# Fitting a helical minibinder to an archaeal CBS domain protein

A binder that covers nonpolar side chains must also accommodate the charged and polar groups around them, which are costly to strip of water. A largely helical site on a CBS domain-containing protein from Archaea posed this problem to a 66-residue minibinder.

Target sequence: MSDVMAVDVMIPCERVVRIGPEDHIAKARLVMSRNNVGGLPVTVGGRVIGFITLRDITLSPAPPGFKVREIMSREVICREKDTPVREIADLMVETGIQRIPIVDEGDLVGLVTQSSVIKAARDVL

Starting binder: SSSSERFVRKLLDLMIQFLRNKMNDGSGNNDSLKKLIPEVEALKKSGSPEEALEEIFPELEKILDQ

In silico complex, binder last:
């Protein structure tokens, strides 16, 4: 089986819905709903500084006027374009992480989701 | 090959995980998800992971496409 890399299956940067750290939580929730996504990378100038999910918002006692930076995860597990999809699948199963930003020296270049990996398996098998 | 078989089994684990996340998020049809998860679990144990994957893909495609 040929190695399929993150770059082959990722949502490319220009299609990755994202949010800023100074945006309000209410905006993050709206963006997730409008785009039918459960999580957003938090970026400044194209750099990934955090990740916020619908679960983060739902479980947080924070008022809706709070900023994304106040509830986002700051320890974001990221991978690079040349990461084998097999490694990404292992990581997702072992950790429960659903969404992995693909970065180049901290700059967002794509996003791999569980759906991304599963769809690729349909075509690779 | 045993390498390909191990990867397919990992994909079935990922699919189960994905379906459970969908159900917990409330973003899908929970009745369909409740039925699909035990089917994937059963097929995973059936001894042919490639056959199990092929059997489940048509239903899974409906969920993956949103």
């Amino acid at each position: 089986m040929s190695d399929v890399m993150a770059v082959d299956v990722m949502i490319p940067c220009e299609r990755v819905v994202r949010i800023g750290p100074e945006d309000h939580i209410a905006k993050a929730r709206l963006v997730m709903s409008r785009n039918n996504v459960g999580g957003l990378p938090v970026t400044v100038g194209g750099r990934v500084i955090g990740f916020i999910t619908l679960r983060d918002i739902t479980l947080s006692p924070a008022p809706p006027g709070f900023k994304v930076r106040e509830i986002m995860s700051r320890e974001v597990i990221c991978r690079e374009k040349d990461t084998p999809v097999r490694e990404i699948a292992d990581l997702m199963v072992e950790t429960g992480i659903q969404r992995i930003p693909i970065v180049d020296e901290g700059d967002l270049v794509g996003l791999v989701t569980q759906s991304s990996v599963i769809k690729a398996a349909r075509d690779v098998l | 090959s045993s390498s390909s078989e191990r990867f397919v089994r990992k994909l079935l684990d990922l699919m189960i995980q994905f379906l459970r996340n969908k159900m917990n998020d409330g973003s899908g049809n929970n009745d369909s998800l409740k039925k699909l998860i035990p089917e994937v679990e059963a097929l995973k144990k059936s001894g042919s992971p490639e056959e199990a994957l092929e059997e489940i893909f048509p239903e899974l495609e409906k969920i993956l496409d949103q």

Every structure and binding outcome here came from computation, not experiment. Each step edited the parent sequence, the best design up to that point, and was judged against it.

## Step 1: Leucine 14 to isoleucine

Leu14, in binder helix 1, lay against target Met92, Val93, Gln114, Val117 and Ile118. Isoleucine ranked higher and entered the parent sequence. It exchanged target Val117 for Ala89, while binder Leu11 picked up Val117. Branching nearer the backbone probably let the two side chains share this surface better.

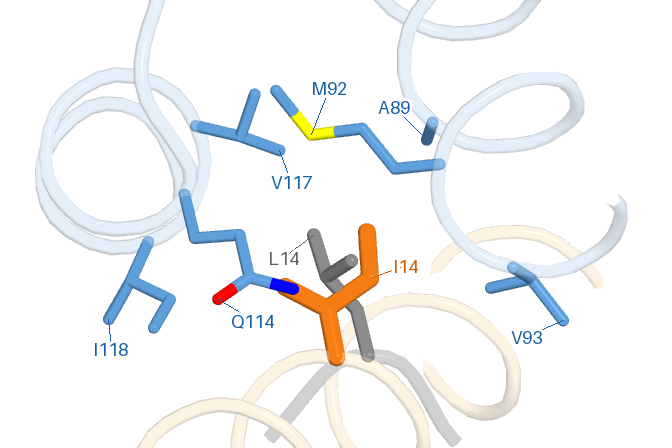
Leucine 14 to isoleucine is shown with target Ala89, Met92 and Val117, the old side chain gray, the new orange and target residues blue. The close-ups each come from a single predicted structure, whose polar contacts are dashed; the text goes by what most predictions agree on, which may be fewer bonds.

## Step 2: Glutamate 54 to phenylalanine

Glu54, in helix 3, touched target Leu125. The edit was predicted to be neutral and was not kept. The ring found no lasting partner, so its nonpolar surface apparently went unused.

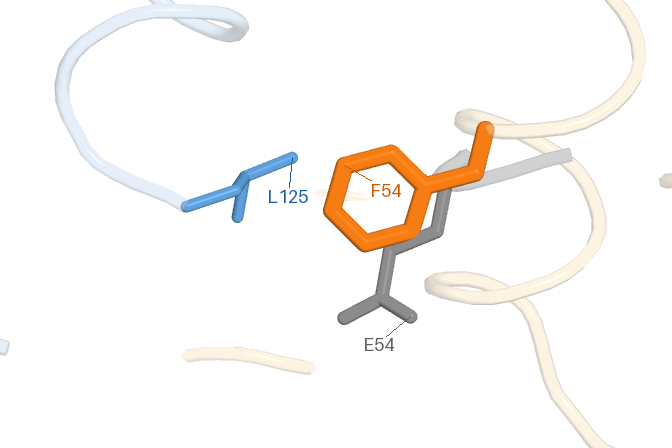
Glutamate 54 to phenylalanine appears with target Leu125.

## Step 3: Methionine 15 to tyrosine

Met15, in helix 1, rested on target Ile118. Tyrosine ranked far lower and was discarded. The complex could not be modelled reliably, leaving it uncertain whether the rigid ring was too bulky to replace a flexible chain.

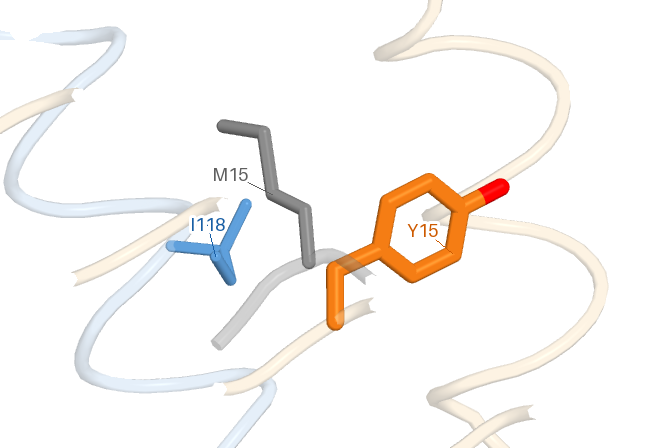
Methionine 15 to tyrosine appears with target Ile118.

## Step 4: Isoleucine 14 to methionine, aspartate 65 to threonine

Binder Ile14 spanned target Ala89, Met92, Val93, Gln114 and Ile118, while Asp65, in the binder's tail, hydrogen-bonded to target Ser115 and Lys119. The pair was expected to reduce affinity sharply and was dropped. Met14 reached target Val117 but lost Ala89 and Ile118, and Thr65 held no steady contact. Either loss could have been responsible.

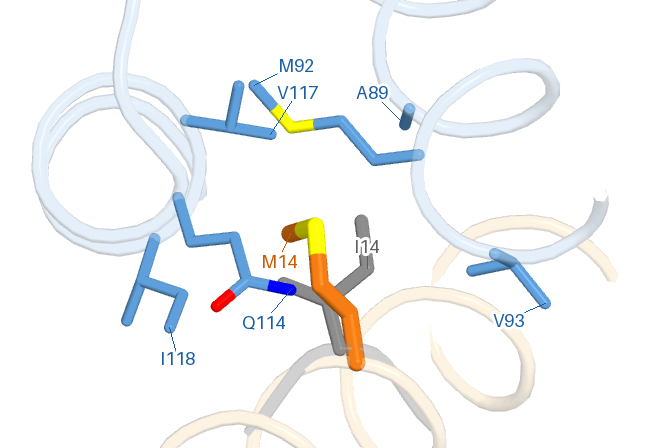
Isoleucine 14 to methionine is shown with target Ala89, Val117 and Ile118.

## Step 5: Phenylalanine 18 to asparagine

Phe18, in helix 1, covered target Gln114 and Ile118. Asparagine was predicted to be strongly deleterious, so phenylalanine stayed. The amide hydrogen-bonded to target Gln98 and Gln114, but the binder shifted and its Ile14 also left target Ile118. The new bonds apparently could not repay the lost nonpolar burial.

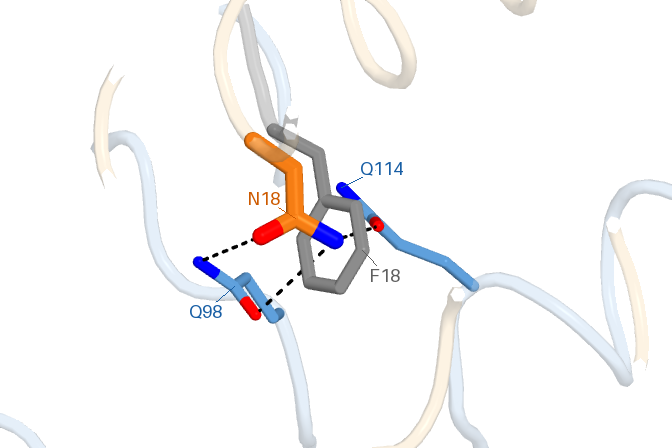
Phenylalanine 18 to asparagine appears with target Gln98 and Gln114, the old binder overlaid on the new pose.

## Step 6: Glutamine 17 to methionine

Gln17, in helix 1, hydrogen-bonded to target Gln114. Methionine ranked level with the parent sequence, which stood. It lay against target Val93 and Gly96, perhaps trading the bond for packing of similar worth.

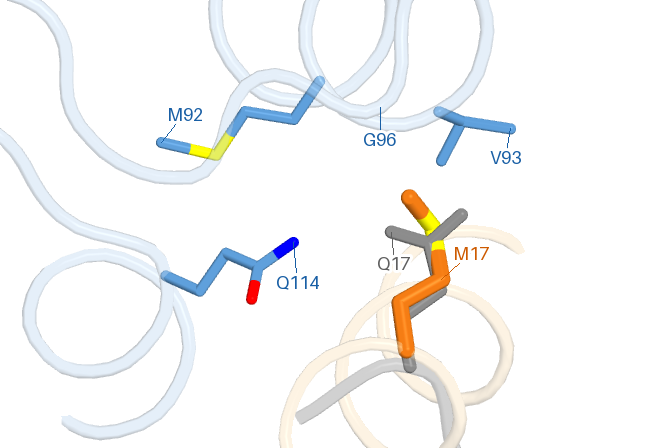
Glutamine 17 to methionine is shown with target Val93, Gly96 and Gln114.

## Step 7: Glutamine 17 to tyrosine

The same glutamine, bonded to target Gln114, next became tyrosine. This edit was expected to hurt and was rejected. The ring lay along target Arg86, Ala89 and Val93 and hydrogen-bonded to Asp90. The binder moved, and its Lys10 lost a salt bridge to that aspartate. Accommodating the ring probably disturbed the wider fit.

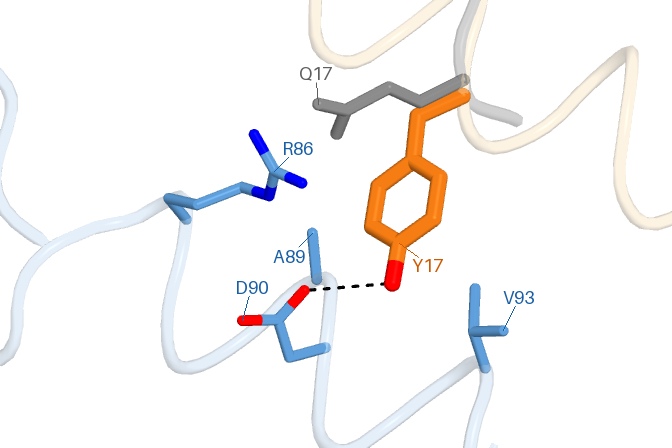
Glutamine 17 to tyrosine appears with target Arg86, Asp90 and Val93, the old binder overlaid on the new pose.

## Step 8: Lysine 10 to glutamate, glutamine 17 to arginine

Lys10, in helix 1, touched target Ala89 and Val93 and paired with Asp90; binder Gln17 bonded to target Gln114. The variant ranked lower and was set aside. In a shifted pose, Glu10 paired with target Arg86 and Arg17 touched target Val93. Repulsion between Glu10 and target Asp90 may have contributed, but neither edit was tested alone.

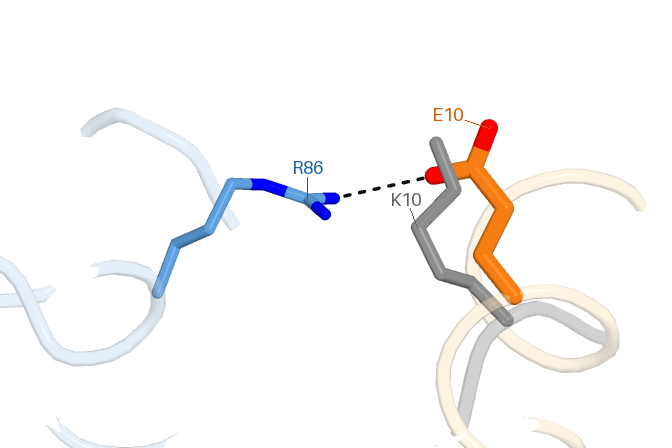
Lysine 10 to glutamate appears with target Arg86, the old binder overlaid on the new pose.

## Step 9: Lysine 10 to asparagine

Binder Lys10 still formed its salt bridge with target Asp90. Asparagine was expected to enhance affinity and was carried forward. It retained target Ala89 and Val93 and hydrogen-bonded to Asp90, while binder Arg6 took over the salt bridge. The shorter, neutral amide plausibly let both residues engage one carboxylate.

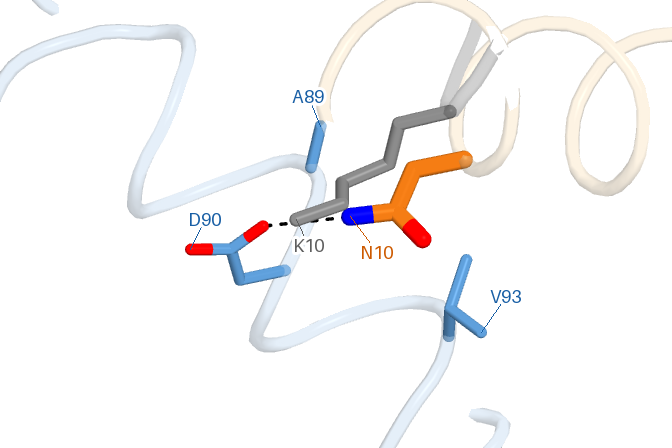
Lysine 10 to asparagine is shown with target Ala89, Asp90 and Val93.

## Step 10: Leucine 11 to isoleucine, glutamine 17 to methionine

In helix 1, Leu11 touched target Ile118 and Ala121, and Gln17 bonded to target Gln114. Together the edits were predicted to be neutral, and neither was kept. Ile11 exchanged target Ile118 for Val117, and Met17 met target Gly96, suggesting packing that was rearranged without being improved.

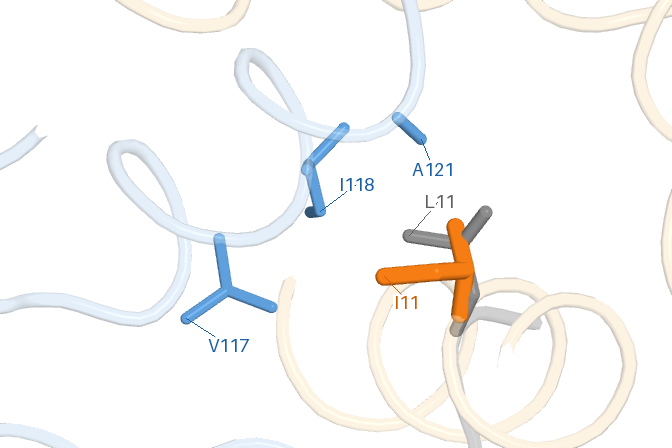
Leucine 11 to isoleucine appears with target Val117, Ile118 and Ala121.

## Step 11: Phenylalanine 18 to tyrosine

Binder Phe18 lay over target Gln114 and Ile118. Tyrosine ranked about the same, leaving the parent sequence unchanged. It preserved both contacts, so the hydroxyl seemed tolerable while the ring remained.

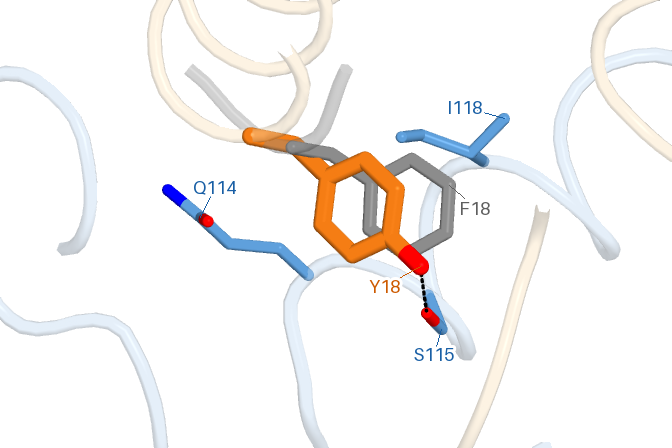
Phenylalanine 18 to tyrosine is shown with target Gln114, Ser115 and Ile118.

## Step 12: Glutamine 17 to methionine, glutamate 54 to phenylalanine, phenylalanine 57 to leucine

Binder Gln17 bonded to target Gln114. In helix 3, Glu54 now paired with target Arg122, and Phe57 touched target Ala121 and Arg122. The combination was predicted to be beneficial, and all three edits were adopted.

Met17 contacted target Gly96 and Gln114, Phe54 reached target Leu125, and Leu57 kept its predecessor's partners. The first two edits had each been neutral in an earlier parent sequence. The smaller leucine may have made room for the new ring, although no variant isolated its effect.

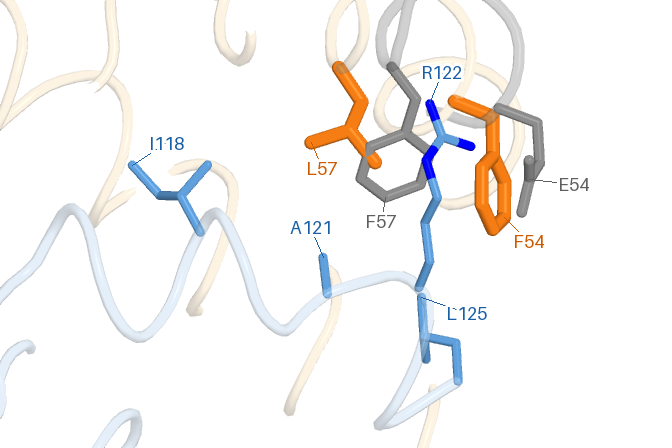
Phenylalanine 57 to leucine and glutamate 54 to phenylalanine appear with target Ala121, Arg122 and Leu125.

## Step 13: Leucine 11 to isoleucine, leucine 43 to alanine

Binder Leu11 touched target Val117, Ile118 and Ala121, whereas Leu43, in helix 2, had no lasting target partner. The pair was expected to help and joined the parent sequence. Ile11 kept target Val117 and Ala121, binder Leu60 gained target Ile118, and binder Ala43 stayed off the interface. The helices may have settled differently, but the contacts did not reveal which edit mattered.

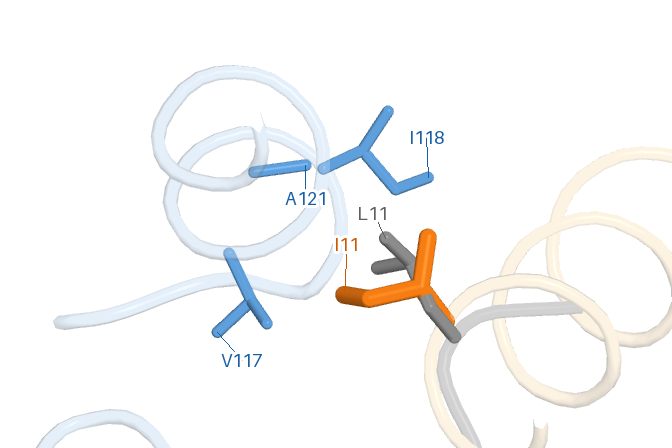
Leucine 11 to isoleucine is shown with target Val117, Ile118 and Ala121.

## Step 14: Asparagine 21 to glycine

Asn21, in helix 1, hydrogen-bonded to target Gln98. Glycine was expected neither to help nor to hurt and was not retained. The bond vanished, while binder Phe18 regained contact with target Gln114 and Ile118, possibly compensating.

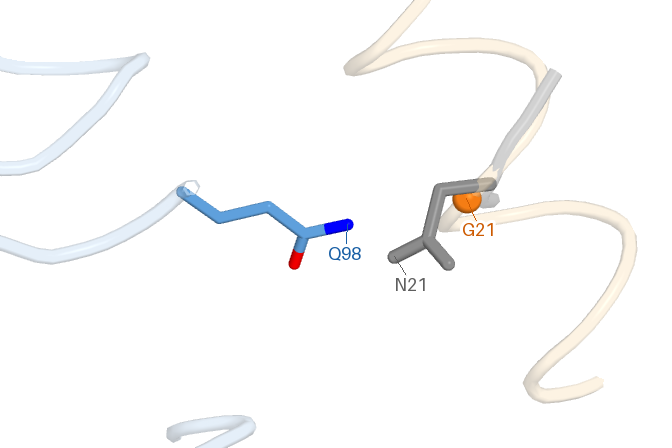
Asparagine 21 to glycine appears with target Gln98.

## Step 15: Serine 4 to aspartate

Ser4, early in helix 1, only grazed target Arg86 and Leu125. Aspartate left the ranking essentially unchanged, so serine stayed. Asp4 formed a salt bridge with that arginine and touched the leucine, but the cost of dehydrating the charges may have offset the gain.

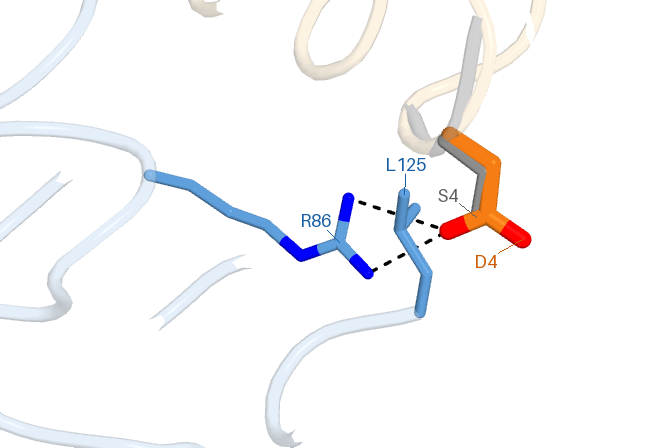
Serine 4 to aspartate is shown with target Arg86 and Leu125.

## Step 16: Phenylalanine 7 to valine

Phe7, in helix 1, spread across target Val85, Arg86, Ala89, Ala121, Val124 and Leu125. Valine was predicted to be neutral and was not adopted. It kept only target Arg86 and Leu125, but binder Ile11 and Leu53 also reached that leucine, perhaps making up for the missing ring.

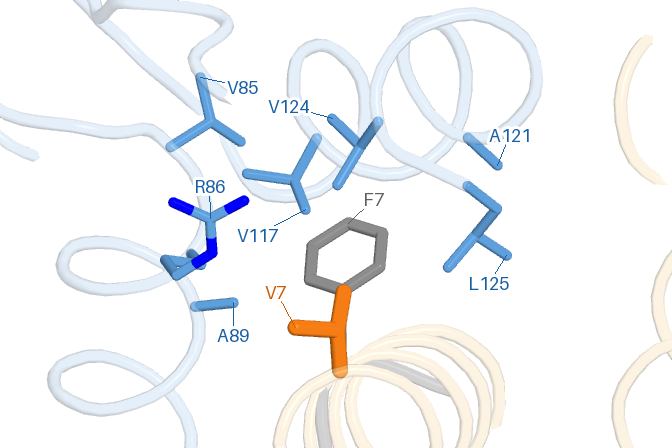
Phenylalanine 7 to valine appears with target Val85, Arg86, Val124 and Leu125.

## Step 17: Serine 3 to tryptophan, valine 8 to tryptophan

In helix 1, Ser3 hydrogen-bonded to target Arg86 and Val8 touched target Leu125. The variant ranked far lower and was discarded. Trp3 left the arginine for target Val4 and Val124. Trp8 covered target Ala121, Val124 and Leu125, while binder Phe7 lost the latter two. Crowding, lost hydrogen bonds or both probably outweighed the added surface.

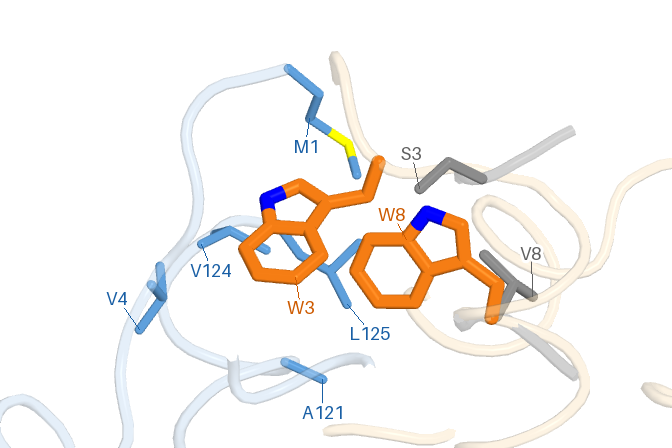
Serine 3 to tryptophan and valine 8 to tryptophan appear with target Val4, Val124 and Leu125, the old binder overlaid on the new pose.

## The resulting design

The best design, from step 13, ranked far higher than the start, and its interface was predicted with confidence. Its new residues were Asn10, Ile11, Ile14, Met17, Ala43, Phe54 and Leu57.

Final binder: SSSSERFVRNILDIMIMFLRNKMNDGSGNNDSLKKLIPEVEAAKKSGSPEEALFEILPELEKILDQ

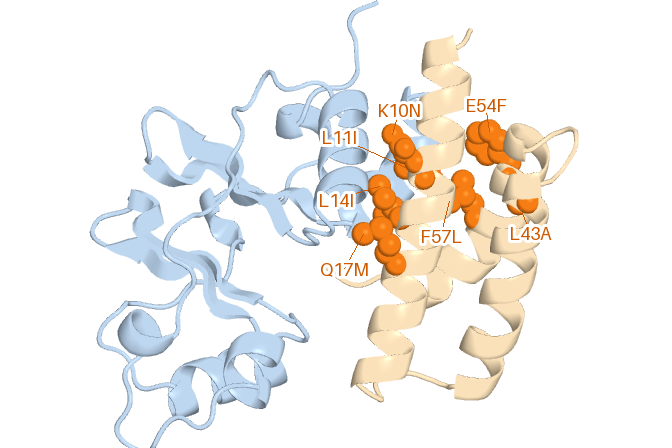
The final complex shows the target in pale blue and the binder in pale orange, with side chains that differ from the start as orange spheres.

## What this target wanted from a binder

The predictions favored a nonpolar face on binder helix 1, built from positions 7, 11, 14 and 15, against target Ala89, Met92, Val93, Val117, Ile118 and Ala121. Isoleucine at 14 and asparagine at 10, beside target Asp90, had the clearest support because each helped alone. Position 7 accepted phenylalanine or valine, 17 glutamine or methionine, and 18 phenylalanine or tyrosine.

On binder helix 3, the models favored Phe54 with Leu57 over target Arg122 and Leu125, though this pair was tested only alongside Met17. Binder Glu61 paired with target Arg122, while binder Ser3 and Asp65 hydrogen-bonded to target Arg86 and Ser115, respectively.

The predictions argued against tyrosine at binder position 15 or 17 and asparagine at 18. They also disfavored three binder combinations: Met14 with Thr65, Glu10 with Arg17, and tryptophans at both 3 and 8.